# Fitting a nanobody to an IrrE N-terminal-like domain

How do you cover an oily patch without stranding the charged groups around it? This site on an IrrE N-terminal-like domain-containing protein sets helical leucines and a valine among acidic, basic and polar side chains, which need partners if they lose their water. Every structure and outcome here is computed rather than measured, with effects inferred by comparing predicted interfaces.

Target: MKFVIRDLVKQLCKKYNTNNPYELADYLKINILNWDLHEEINGFYKYEKRNRFIVINNNLSPSMQRTVCAHELGHAILHTHANTPFLRKNTFFSVDKLEIEANTFAALLLIDDTTINLGDTKACIAYKNNIPVELLEFYTFY

Starting nanobody: QVQLVESGGGLVQPGRSLRLSCAASGYIESINLMAWYRQAPGKQRELVASIFEIGITVYADSVKGRFTISRDNGKNTVYLQMNSLKPEDTAVYYCNVNSRDYWGQGTQVTVSS

In silico complex, binder last:
Amino acid sequence: MKFVIRDLVKQLCKKYNTNNPYELADYLKINILNWDLHEEINGFYKYEKRNRFIVINNNLSPSMQRTVCAHELGHAILHTHANTPFLRKNTFFSVDKLEIEANTFAALLLIDDTTINLGDTKACIAYKNNIPVELLEFYTFY
Amino acid sequence: QVQLVESGGGLVQPGRSLRLSCAASGYIESINLMAWYRQAPGKQRELVASIFEIGITVYADSVKGRFTISRDNGKNTVYLQMNSLKPEDTAVYYCNVNSRDYWGQGTQVTVSS
């Protein structure tokens, strides 16, 4: 599955000439909403009456909002008809298959492999790409 | 339960073509991903091709340029056009939906001179 997600992300970025999850959502006609959610909720993906919605917690830092957008975009593409309400703080620690796949999508989308130098730590790579270090657990080097 | 019925296999000479089809039926709430896998005797089942609801396709390196996956607009039927067949393509071919552990009986493809 990780090979399939990797090739999917490469094709999406090539087709639309961007890795920005907000721009990809727009091209794919996915609605992005910013709401004040409970602090325990980062965001969620919802499918309703043929419309796809990504809801992002407005109270997150800009970098975390971007990461949540990429994660929920993964659900919108990989799990289009599944409603995946996100009620926990610990998304990156889930063993759930759907959440692992969405985190894999987000990691492959957001991490620019041209920023990775020999000997870089996970923390250094996360800083360079403005992502949570936990997301690197889902990244696969090409 | 989901029912998967593969068809279109057969015995063909190297260089020839076959078209596989698979109908998915039963309790299918949604189909995001349809795929073809194959299993040769004594080997593990391997991915051949995948197609997403949004139309993006993924192929194993061994079949790129020779095989084409497609799906019906109704979204419950997937096809595999197999051109320029080689003896190493000999396997039982299975379709799959949403990467679930549901498998039909498959369809045998045998490429032999």

Numbering is sequential along each chain. Replacements are always in the binder, whose recognition loops are CDR1, CDR2 and CDR3.

## 1. E53D, V58N

In CDR2, E53 grazes target T80, while V58 rests on target F3, V4 and D7. How does a candidate with E53D and V58N fare against the start?

It is predicted to fare better, and both replacements stay. D53 has no lasting contact, but N58 hydrogen-bonds to target D7, and binder L33 reaches target V4. Giving the aspartate a partner may help, though neither replacement is tested alone.

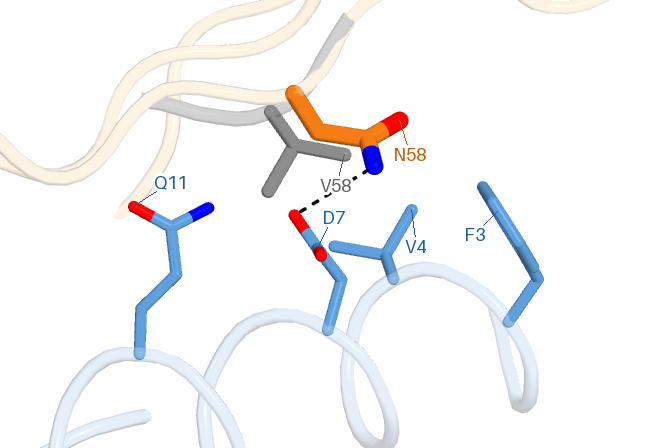
V58N beside target F3, V4, D7 and Q11, with the old side chain gray, the new orange and the target blue. Only one of the repeated predictions is pictured each time, with dashes for its possible hydrogen bonds; some don't hold up in repeat predictions, and the text doesn't count them.

## 2. S30G, N32Y, L33E, T57S

S30 touches target H81, N32 hydrogen-bonds to target I77 and T80, L33 covers target M1 and V4, and T57's backbone bonds to target Q11. Are S30G, N32Y, L33E and T57S an upgrade over the best design so far?

No, they are a large predicted downgrade, with no reliable placement on the target. Lost hydrogen bonds and a charge facing oily residues could both contribute.

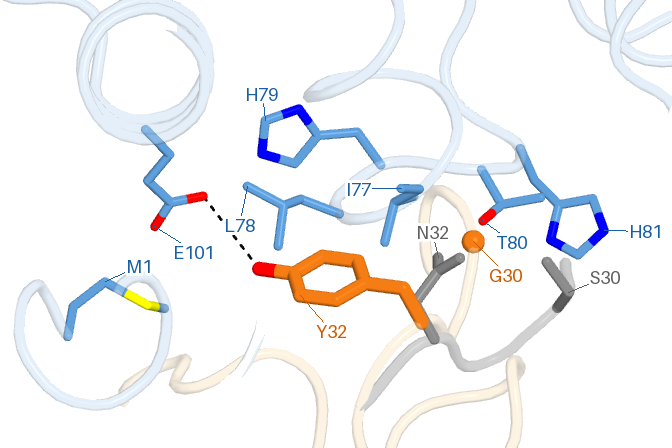
N32Y and S30G near target I77, L78, T80 and H81.

## 3. D53E, I54G, N98F

Binder D53 and N98 lack steady partners, and I54 only brushes target L12. How do D53E, I54G and N98F alter recognition?

Predicted recognition worsens sharply, and the binder's position becomes uncertain. The sparse original contacts do not explain why.

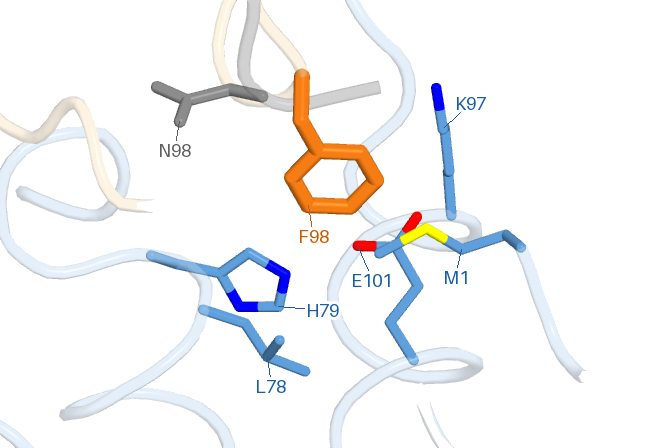
N98F, overlaid on the earlier pose, near target M1, L78 and H79.

## 4. N32H, L33P, D53E, N98F

N32 still bonds to target I77 and T80, L33 covers target M1 and V4, and binder D53 and N98 remain unpartnered. With N32H, L33P, D53E and N98F, is predicted binding increased, decreased or unchanged?

It is greatly increased in the prediction, and all four carry forward. The binder shifts: H32 hydrogen-bonds to target H81, P33 meets target L78, and F98 in CDR3 covers target M1, V4 and L78. E53 forms a salt bridge with target R52, and the unchanged E29 forms one with target R50.

A covered oily patch flanked by charge pairs plausibly explains the gain. D53E and N98F also appear in candidate 3, so their company evidently matters.

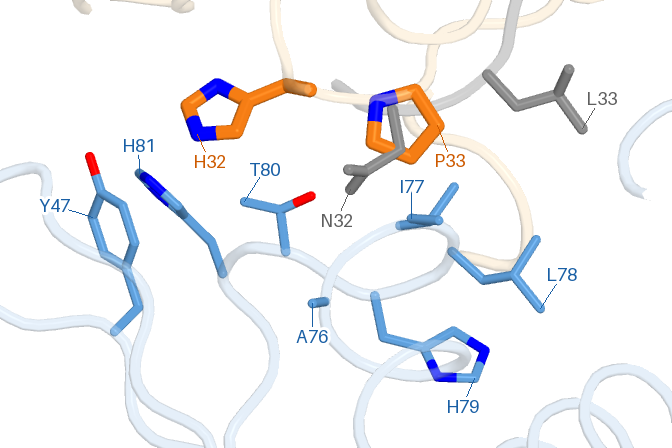
N32H and L33P near target L78, T80 and H81.

## 5. F52L, E53M, F98L

Binder F52 and F98 together cover target M1, V4, L8 and L78, while E53 pairs with target R52. Would F52L, E53M and F98L be expected to raise or lower binding?

Lower it, most likely, and by a lot. No dependable complex emerges. Leucines may fill the patch less fully than rings, and methionine cannot form the salt bridge.

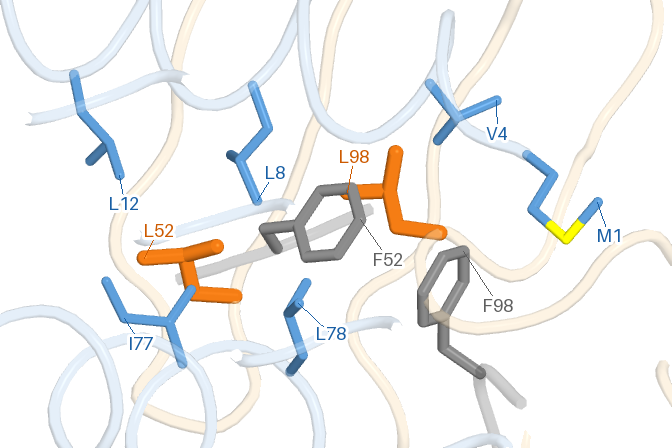
F52L and F98L near target M1, V4, L8 and L78.

## 6. E53I, I56T

E53 pairs with target R52, and I56 lies along the target helix at L8, Q11 and L12. Is E53I with I56T an upgrade?

No, it is a steep predicted downgrade, without a convincing pose. Removing a charge at the rim while adding a hydroxyl beside leucines probably suits neither surface.

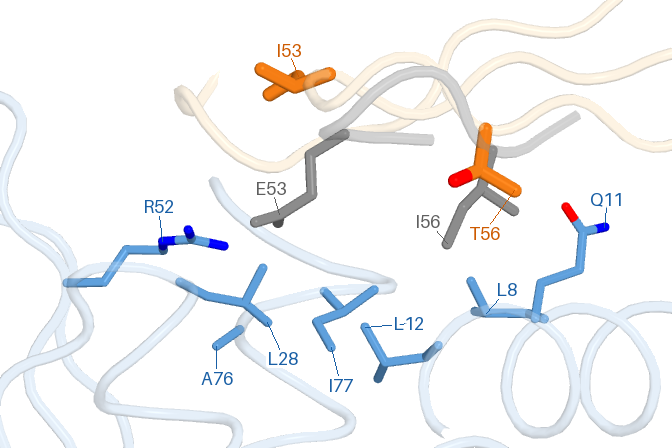
I56T and E53I, overlaid on the earlier pose, near target L8, L12 and R52.

## 7. E29A, I31L, S99L

E29 bonds to target Y47 and R50, I31 touches target R52 and T80, and S99 hydrogen-bonds to target K97 and E101. How does a candidate with E29A, I31L and S99L fare?

It is predicted to fare much worse and cannot be placed with confidence. A likely cost is that alanine and leucine offer no side-chain hydrogen bonds.

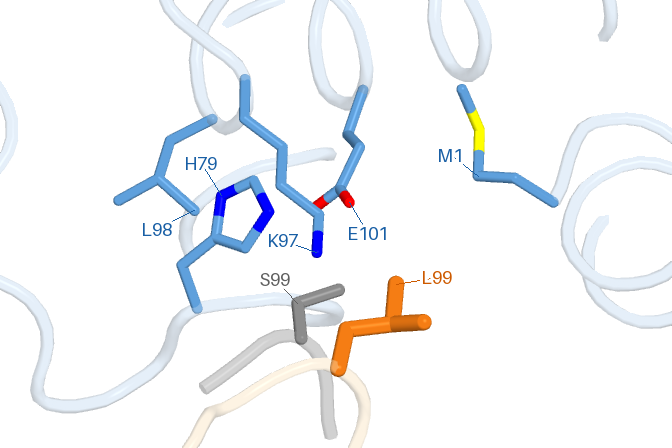
S99L near target H79, K97 and E101.

## 8. E29V, I31V, I54F, F98E

E29 pairs with target R50, and I31 touches target R52 and T80. I54 now meets target K15, Y16 and L28, while F98 covers the oily patch. Do E29V, I31V, I54F and F98E upgrade the best design so far?

No, the computed downgrade is large, and the pose is unresolved. A carboxylate would probably be costly to bury against target V4 and L78, and valine cannot keep the salt bridge.

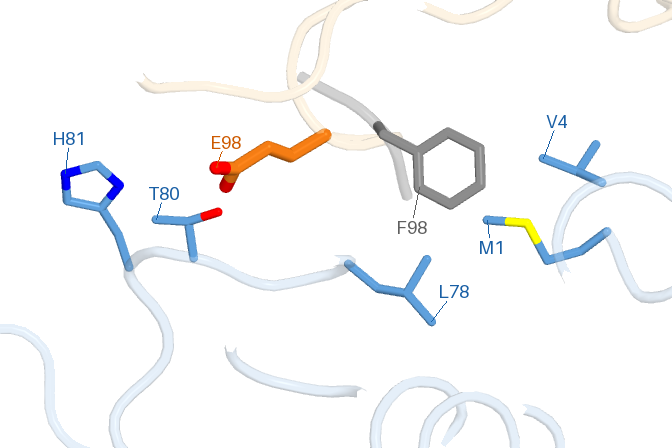
F98E near target M1, V4 and L78.

## 9. I31K, F52W, I56M, S99K

I31 leans on target R52, binder F52 and I56 share target L8, and S99 bonds to target E101. How do I31K, F52W, I56M and S99K alter recognition?

Modelled recognition worsens greatly. W52 and M56 keep the same neighbours, and K99 pairs with target E101. However, K31 puts positive charge beside target R52, and binder E29 loses its salt bridge. Repulsion may outweigh the new pairing.

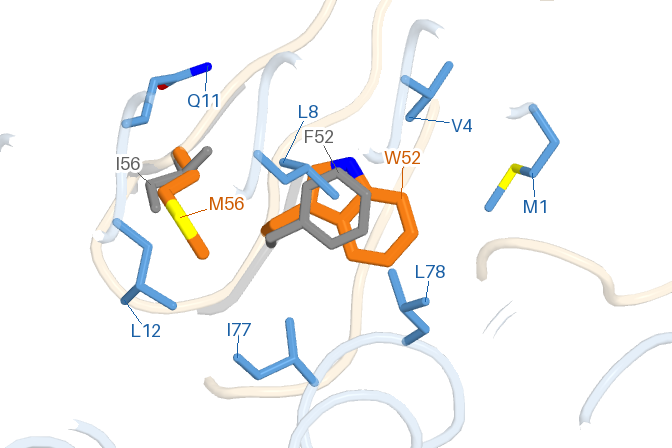
F52W and I56M near target V4, L8, L12 and L78.

## 10. E29Y, P33F, E53R, I56N

Binder E29 and E53 pair with the target's arginines, P33 touches target L78, and I56 covers target L8 and L12. Do E29Y, P33F, E53R and I56N leave predicted binding increased, decreased or unchanged?

Predicted binding is heavily decreased, with no trustworthy arrangement. Removing both acids and introducing an arginine near target R52 probably spoils the charge match.

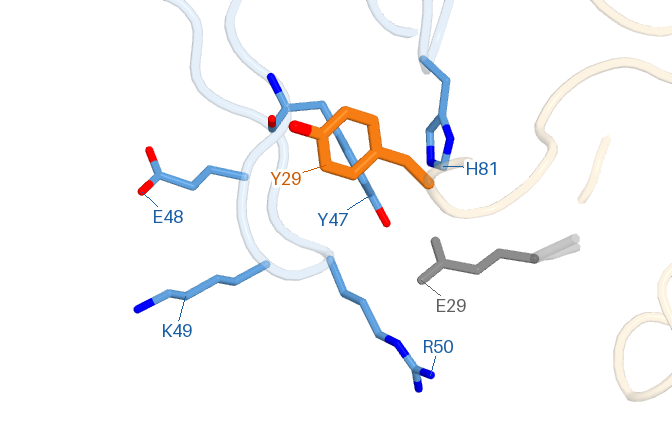
E29Y, overlaid on the earlier pose, near target Y47 and R50.

## 11. I54V, F98V

I54 contacts target K15, Y16 and L28, and F98 contacts target M1, V4 and L78. Would I54V and F98V be expected to raise or lower binding?

They are expected to lower it substantially, and no clear pose results. Valine may be too short to stand in for the ring at 98, although that replacement is not isolated.

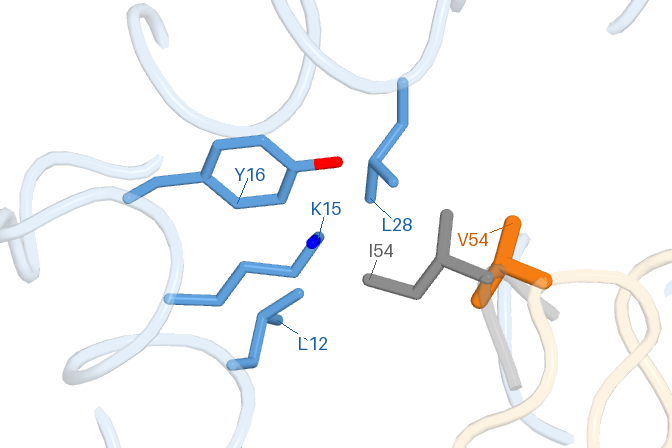
I54V, overlaid on the earlier pose, near target K15, Y16 and L28.

## 12. S50A, I54G, N58V

In CDR2, S50 grazes target V4, I54 rests on target K15, Y16 and L28, and N58 hydrogen-bonds to target D7. Are S50A, I54G and N58V an upgrade?

Yes, they are a predicted upgrade, and all three stay. A50 still grazes target V4, G54's backbone bonds to target K15, and V58 covers target F3, V4 and D7. Binder S99 loses its backbone bond to target K97.

Glycine may let the loop settle closer. Valine's return also suggests that candidate 1's hydrogen bond is dispensable in this pose.

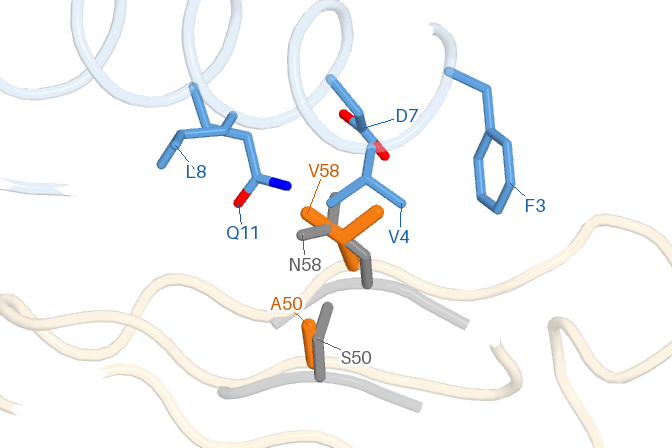
N58V and S50A near target F3, V4 and D7.

## 13. Y59F, S99R

Y59 brushes target F3, and S99 hydrogen-bonds to target E101. How does a candidate with Y59F and S99R fare against the best design so far?

It is predicted to fare far worse. F59 remains peripheral. R99 pairs with target E101 but approaches the positive target K97, while P33 leaves target L78. Bulk and repulsion may cost more than the salt bridge returns.

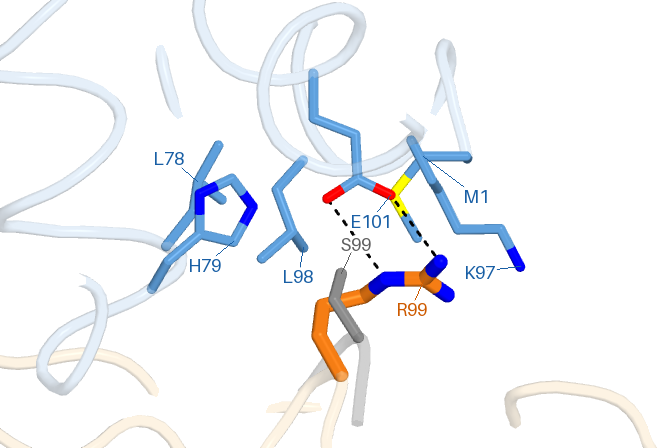
S99R near target M1, H79, K97 and E101.

## 14. Y27M, G55L, S99I

Y27 lies against target R50, G55 has no stable partner, and S99 bonds to target E101. Are Y27M, G55L and S99I an upgrade for binding?

No, they are a large predicted downgrade. M27 only skims target R50 and H81, and neither L55 nor I99 holds a contact. The binder seems to give up packing and a hydrogen bond for little return.

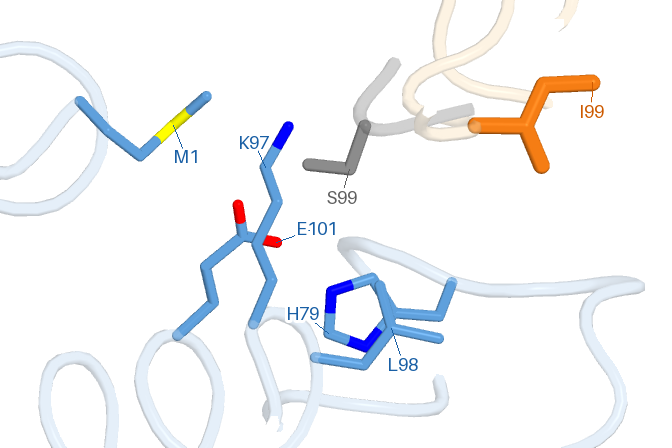
S99I near target H79, K97 and E101.

## 15. P33T, E53D, G55Y, I56F

P33 touches target L78, E53 meets target L28 and R52, G55 is unpartnered, and I56 follows the target helix. How do P33T, E53D, G55Y and I56F alter recognition?

Predicted recognition worsens markedly. T33 hydrogen-bonds to target I77 and T80, D53 keeps the salt bridge, and both new rings reach target K15. Yet I31 loses target R52 and T80, and D53 misses target L28, so the additions may disturb the wider fit.

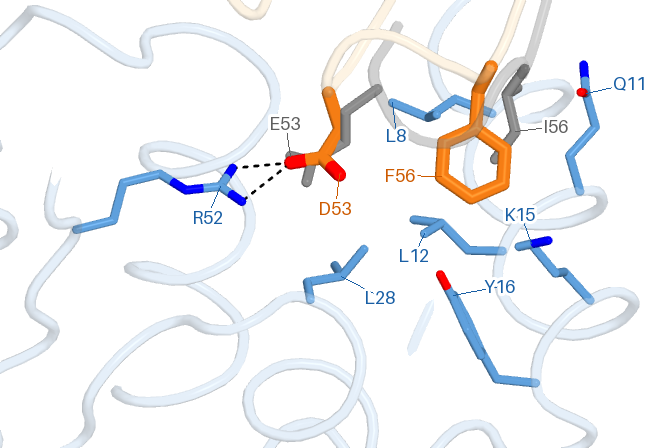
I56F and E53D near target L8, L12, K15 and R52.

## What this target wants

Candidate 12 is the best overall, predicted to bind far better than the start. Its net replacements are N32H, L33P, S50A, I54G and N98F.

Final nanobody: QVQLVESGGGLVQPGRSLRLSCAASGYIESIHPMAWYRQAPGKQRELVAAIFEGGITVYADSVKGRFTISRDNGKNTVYLQMNSLKPEDTAVYYCNVFSRDYWGQGTQVTVSS

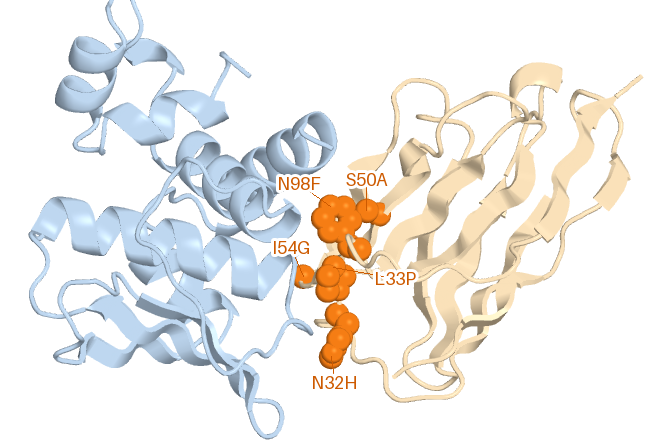
The final complex, with the target pale blue, the binder pale orange and side chains that differ from the start as orange spheres.

The predictions favor a hydrophobic centre, with binder F52 and F98 over target V4 and L78, supported by binder P33, I56 and V58. At the rim, they favor glutamates at binder 29 and 53 facing target R50 and R52, with binder Y27 and I31 lying against those arginines. Small residues suit two other spots, where G54 offers its backbone to target K15 and S99 hydrogen-bonds to target E101.

They disfavor smaller or charged side chains over the oily patch, positive charge near the target's arginines, and bulk at binder 99. Because every candidate combines replacements, each of these preferences remains an inference.